Student: The target is a DUF465 domain-containing protein from Hyphomicrobiales.

Target sequence: MNTMRPGGRAPPERPGNRAGGPCQAFEGTRVADQEQAELRLQLARLRQEHMDFDLAINAMESTGCDRLAVQRMKKKKLAIKDRLQDIEDQVIPDLTA

Starting minibinder sequence: SKAAEYARRKQEIEERFNLKEQIIKLSKLLLETIKDIPSKKERKKMMKLYKKIKEEAKKAKTDEEAEKSARKYRIAIIMLIALLQ

Predicted starting complex, target first:
Amino acid sequence: MNTMRPGGRAPPERPGNRAGGPCQAFEGTRVADQEQAELRLQLARLRQEHMDFDLAINAMESTGCDRLAVQRMKKKKLAIKDRLQDIEDQVIPDLTA
Amino acid sequence: SKAAEYARRKQEIEERFNLKEQIIKLSKLLLETIKDIPSKKERKKMMKLYKKIKEEAKKAKTDEEAEKSARKYRIAIIMLIALLQ
Repeated sequence: MNTMRPGGRAPPERPGNRAGGPCQAFEGTRVADQEQAELRLQLARLRQEHMDFDLAINAMESTGCDRLAVQRMKKKKLAIKDRLQDIEDQVIPDLTA
Repeated sequence: SKAAEYARRKQEIEERFNLKEQIIKLSKLLLETIKDIPSKKERKKMMKLYKKIKEEAKKAKTDEEAEKSARKYRIAIIMLIALLQ
């Protein structure tokens, strides 16, 4: 019934003053911007990791390292590339460039 | 396994710390990884590499130079993790 909660439960306390300002009305937009920023950070990390593995594989091949170890590293590099492409597909292009 | 633990620690360092802190923590991680190499001959070779990277990192004056030093630490750790598996 009341369950109607006419104030029986205060609205969740927002860190409301932090969200103050007219732009708060666009909470959905702010969340999407944070998601894009997180994706771009993840993309940068994956690009770095892909390059690091590429350079490590080249060094291992140059020194004649165990072929099974090199093959495992190549498989990991491919998995990083697949993840990279997935993240790239989710990032909205930056048109200022 | 030790290799998996080192890989997790490397990723955590890369995700949680700025460049200056990453260089410090990756240097320590590389040294720890080298100590797990069973071959004394390979340990000595990797210690020489570690010392070379550390000297270069001490001389880094620009962000670009620091990034290159961090990359060398990362690559060396990746190679050793692959060999410890």

All structures and binding effects here are computed, and it would take experiments to confirm them.

If the binder carries A70I, would you expect stronger or weaker binding?

Tutor: Far weaker, by prediction. A70 sits in the binder's fourth helix and has no lasting contact with the target, yet with isoleucine there, no reliable bound arrangement emerges. Contacts don't explain this, though the larger, branched side chain may crowd the binder's own fold. The starting design remains our template, the best design so far.

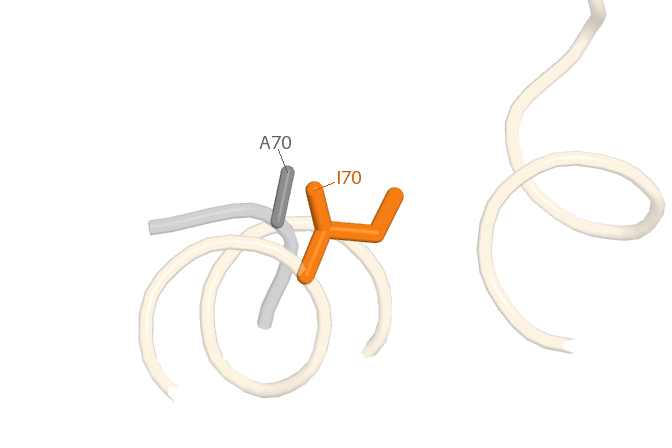
A70I is shown with the old side chain gray and the new one orange; target residues, blue in close-ups, are too distant to appear here. Here and below, any dashes link polar atoms that lie close in one sampled model; the text counts only contacts that most of the models share.

Student: In short, what is the expected effect of I78Y on binding?

Tutor: It is expected to diminish binding sharply. I78, also in the fourth helix, rests against the target's D52, F53 and A56. With tyrosine, the binder has no convincing placement on the target. Probably the space suits a compact aliphatic group and cannot take a long ring with a polar tip.

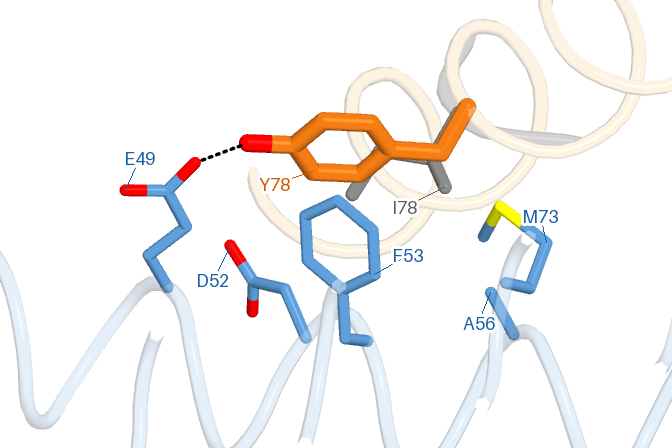
I78Y is shown with target residues E49, D52, F53, A56 and M73.

Student: Is R71Y predicted to strengthen or weaken the complex?

Tutor: It is predicted to weaken it greatly. R71, on the same binder helix, only grazes the target's M51, D52 and L55, but the tyrosine variant has no dependable binding mode. A flexible arginine can bend away from the target, whereas a rigid ring may get in the way.

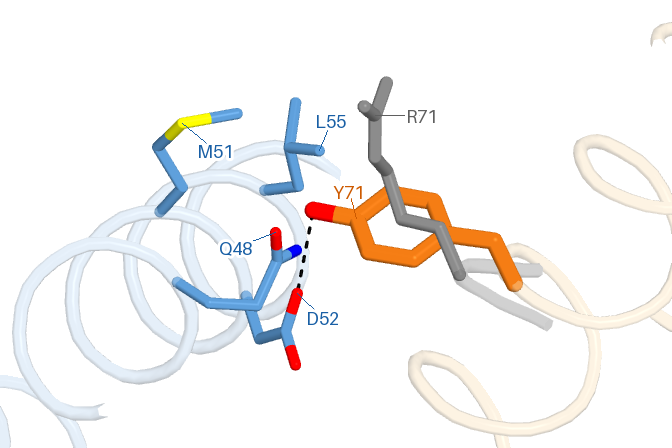
R71Y is shown with target residues Q48, M51, D52 and L55.

Student: Is it true that I75V would leave predicted binding unaffected?

Tutor: No, predicted binding rises. In the fourth helix, I75 lies against the target's L55 and A56. Valine keeps both and adds the target's D52, while the binder's L83 now meets the target's M60. Being one carbon smaller, valine may let the helix settle more snugly. This variant becomes the template.

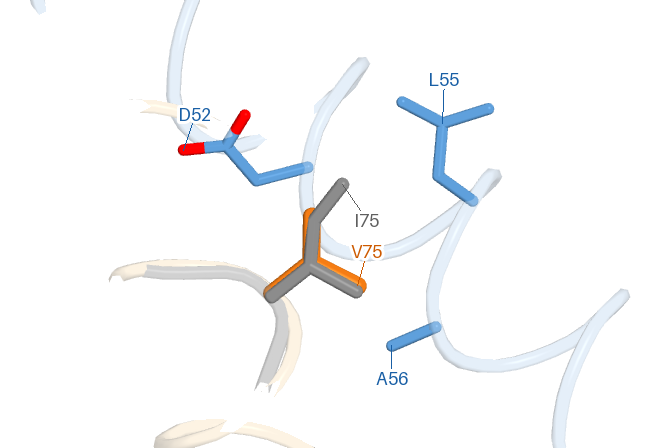
I75V is shown with target residues D52, L55 and A56.

Student: Would swapping the template for its E14R variant improve modelled binding?

Tutor: No, it is a predicted setback. E14, in the binder's first helix, lies near the target's D52, which is also negative. Arginine instead forms a salt bridge with the target's E49, leans on it and on R45, and hydrogen-bonds to that target arginine's backbone. The binder's R71 also gains contact with the target's M51 and a salt bridge to its D52. These contacts look favorable and leave the loss unexplained. E14 stays.

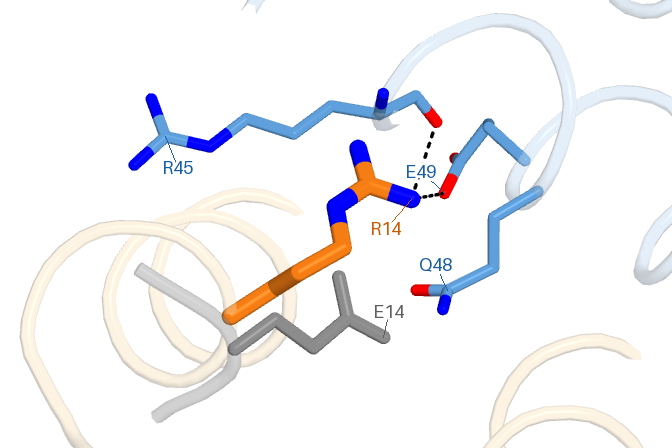
E14R is shown with target residues R45, Q48 and E49.

Student: Would the R74P variant be expected to bind less well than the template?

Tutor: Yes, far less well in the prediction. From the fourth helix, R74 lies along the target's Q48 and D52 and forms a salt bridge with the latter. With proline, no credible complex emerges. Proline removes the charge and cannot donate the backbone hydrogen bond a helix needs, so both pairing and shape may suffer.

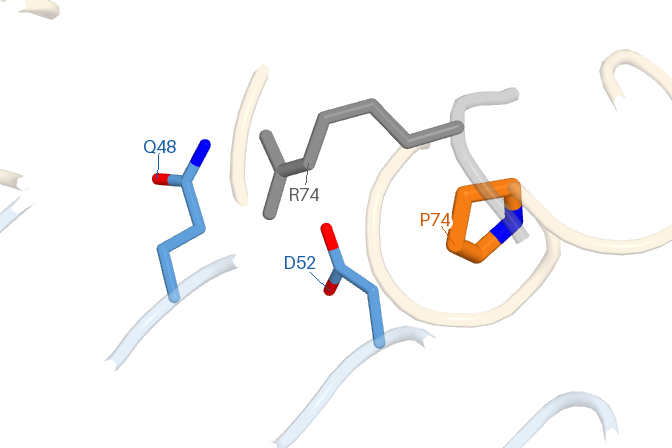
The R74P variant is laid onto the template's pose, with target residues Q48 and D52.

Student: With E15Q, would you predict a stronger or weaker binder?

Tutor: Neither; computed binding is comparable to before. E15, in the first helix, rests against the target's R45. Glutamine keeps that contact and adds a backbone hydrogen bond to the same residue, without evident benefit. The negative charge seems dispensable, but the template keeps E15.

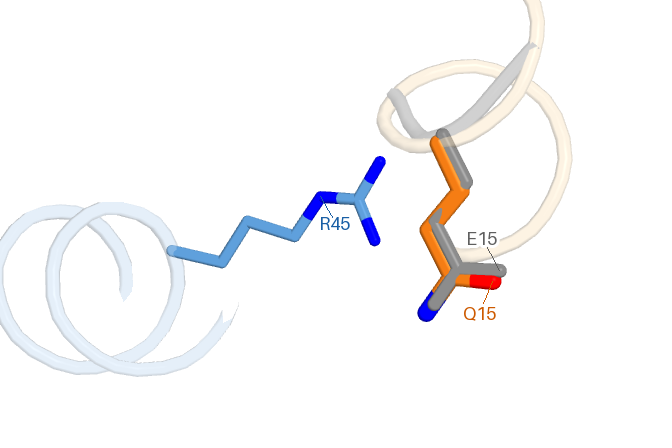
E15Q is shown with target residue R45.

Student: Briefly, what effect is E15R expected to have?

Tutor: Essentially no effect on predicted binding. Like glutamate, arginine lies against the target's R45, though it now brings two positive charges together. Negative, neutral and positive side chains all fare alike here, perhaps because these flexible groups can turn their tips toward water. The template is unchanged.

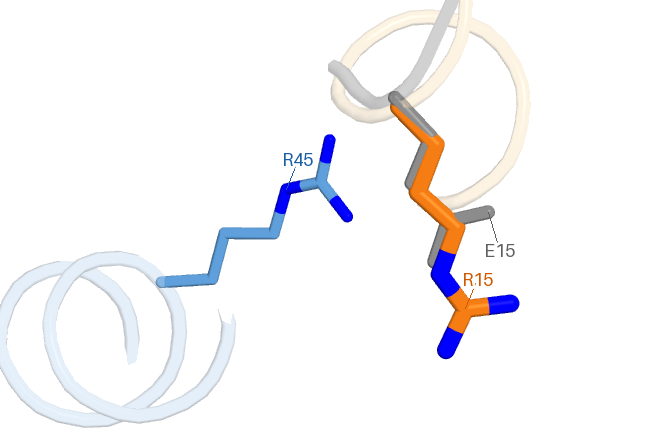
E15R is shown with target residue R45.

Student: Does Q85I strengthen or weaken the modelled complex?

Tutor: It is predicted to do neither. Q85, in the loop that ends the binder, hydrogen-bonds to the target's R72. Isoleucine trades that bond for nonpolar contact with the same arginine, and the binder's L83 loses touch with the target's M60. The changes may offset one another, or each may matter little. Q85 stays.

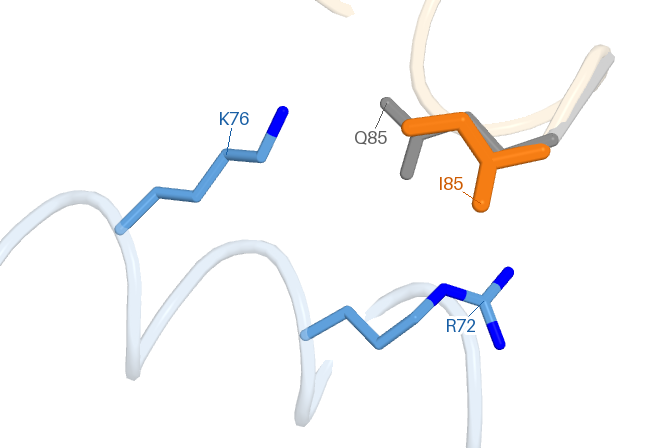
Q85I is shown with target residues R72 and K76.

Student: Would I78V leave computed binding unaffected?

Tutor: No, computed binding drops. The binder's I78 touches the target's D52, F53 and A56, whereas the shorter valine reaches only F53 and A56. Together with I78Y, this suggests a closely sized space, which valine underfills and tyrosine overfills. The template keeps I78.

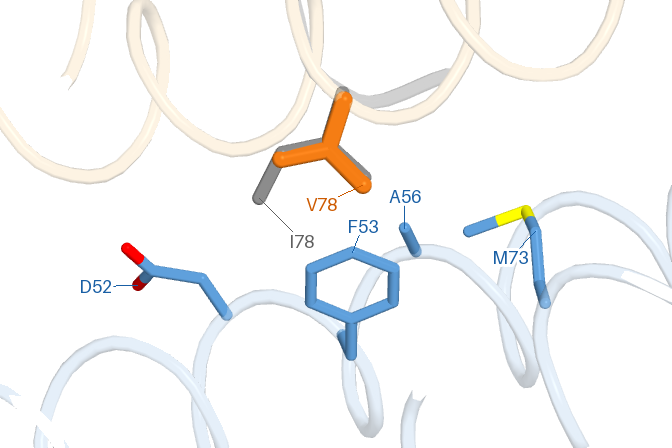
I78V is shown with target residues D52, F53, A56 and M73.

Student: Would replacing the template with its L80A variant improve predicted binding?

Tutor: Yes, it is a predicted improvement. Position 80 is in the binder's fourth helix, but neither leucine nor alanine touches the target consistently, so contacts offer no explanation. Alanine favors helices, and its small size might ease the fit of this helix against the rest of the binder. The template now carries both I75V and L80A.

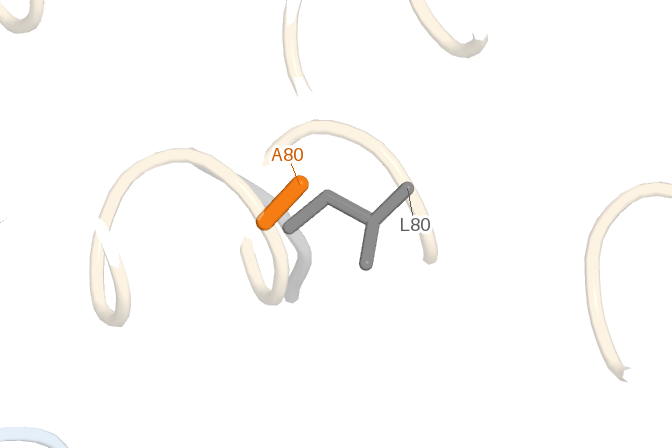
L80A is shown with no target residue near enough to draw.

Student: Is the E55K variant predicted to bind less well than this template?

Tutor: No, it is expected to bind about as well. The binder's position 55 is in its third helix, where neither glutamate nor lysine holds a contact with the target. Reversing a charge away from the interface plausibly matters little, and the mutation is not kept.

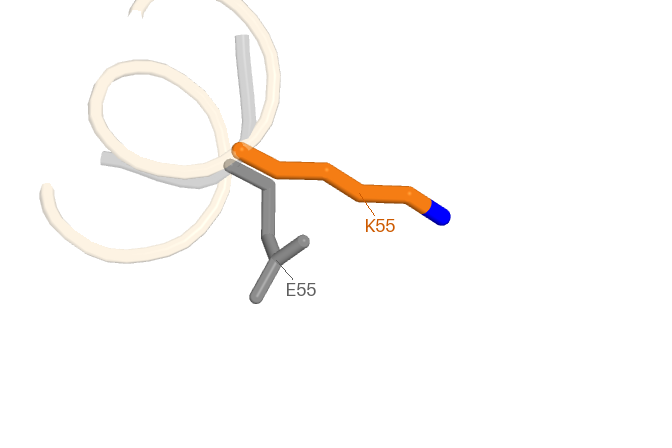
E55K is shown with no target residue near enough to draw.

Student: If R71A is introduced, would you expect a stronger or weaker binder?

Tutor: Neither; modelled binding is much as before. In this template R71 rests against the target's L55, and alanine gives up that contact at no apparent cost. Set beside R71Y, this suggests that the position can spare its long side chain but cannot accommodate a rigid ring. The template retains R71.

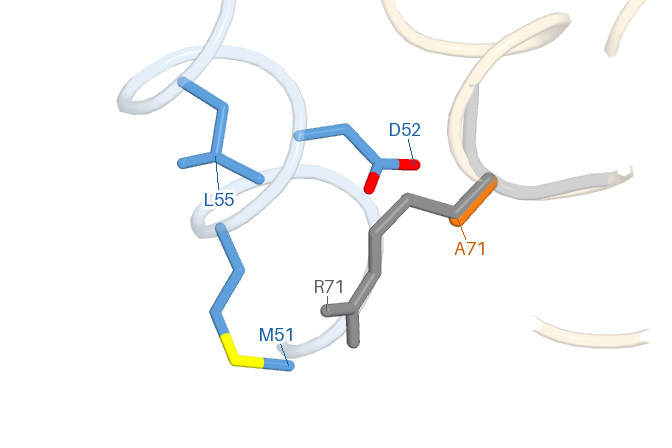
R71A is shown with target residues M51, D52 and L55.

Student: What is the expected effect of R74Q?

Tutor: It is expected to diminish binding greatly. Arginine contacts the target's Q48 and pairs with its D52, whereas glutamine only brushes D52 and forms no salt bridge. The binder's E15 and R71 also lose the target's R45 and L55, respectively.

New contacts fail to compensate: the binder's E42 and K45 hydrogen-bond to the target's backbone at D66 and G64, respectively, and the binder's A82 reaches the target's M60. Since glutamine sits comfortably in helices, this points more clearly than proline does to a need for arginine's charge and reach. R74 stays.

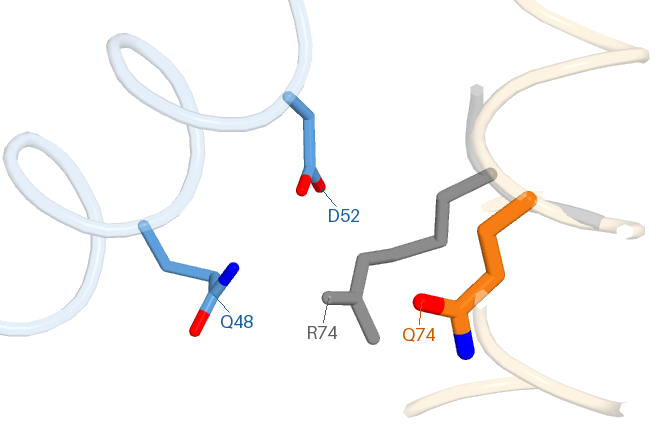
R74Q is shown with target residues Q48 and D52.

Student: Does V75W strengthen or weaken the computed complex?

Tutor: It is predicted to weaken it. The binder's V75 nestles against the target's D52, L55 and A56. Tryptophan touches those and A59 too, but the binder shifts on the target. Its K45 gains a hydrogen bond to the backbone of the target's T63, and its A82 replaces L83 against the target's M60. The bulky ring probably pushes the helix out of its preferred seat, which fits with valine also outdoing the larger isoleucine. V75 is retained.

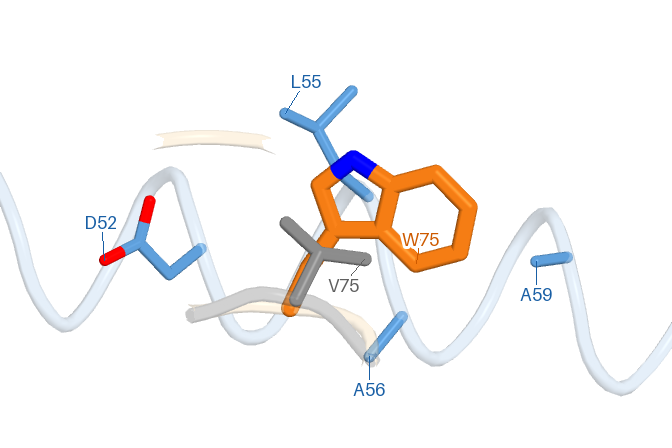
V75W is shown with the template laid onto the variant's pose, alongside target residues D52, L55, A56 and A59.

Student: Is it true that E14L would leave modelled binding unaffected?

Tutor: Yes, it is essentially unaffected in the prediction. In the current template, E14 makes only glancing contact with the target's Q48, and leucine does the same. The negative charge seems unnecessary here, although arginine at this position fares worse. The mutation is not carried forward.

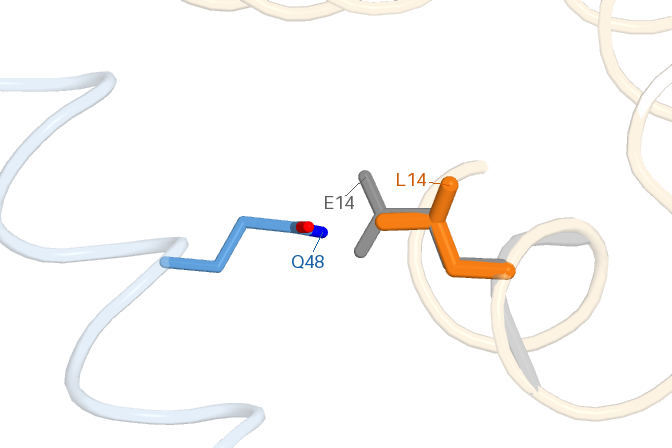
E14L is shown with target residue Q48.

Student: Which design comes out best overall?

Tutor: The one carrying I75V and L80A. It is predicted to bind far better than the starting design, and its interface is modelled with confidence.

Final sequence: SKAAEYARRKQEIEERFNLKEQIIKLSKLLLETIKDIPSKKERKKMMKLYKKIKEEAKKAKTDEEAEKSARKYRVAIIMAIALLQ

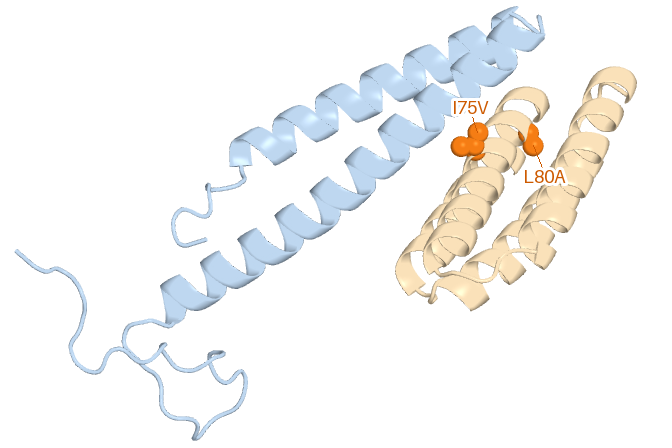
The whole final complex is shown with the target pale blue, the binder pale orange, and the side chains from I75V and L80A as orange spheres.

Student: What does this target want from a binder?

Tutor: The predictions favor a helix, here the binder's fourth, that combines one key charge with a closely fitted nonpolar face. Arginine at 74 supplies the salt bridge to the target's D52. Position 75 does best with a small valine against the target's D52, L55 and A56, while 78 does best with the slightly larger isoleucine against the target's D52, F53 and A56. The binder's M79, A82 and L83 extend this face toward the target's A59, M60, A69 and M73, though no variant tests them.

Away from the interface, alanine is favored over leucine at 80 and over isoleucine at 70. The edges are more forgiving: binder position 14 accepts leucine, 15 glutamine or arginine, 71 alanine and 85 isoleucine, all without predicted gain.

The predictions argue against bulky aromatic rings at 71, 75 and 78, shortening I78, putting arginine at 14, and replacing R74 with glutamine or proline. They favor side chains that fit over those that simply touch more of the target.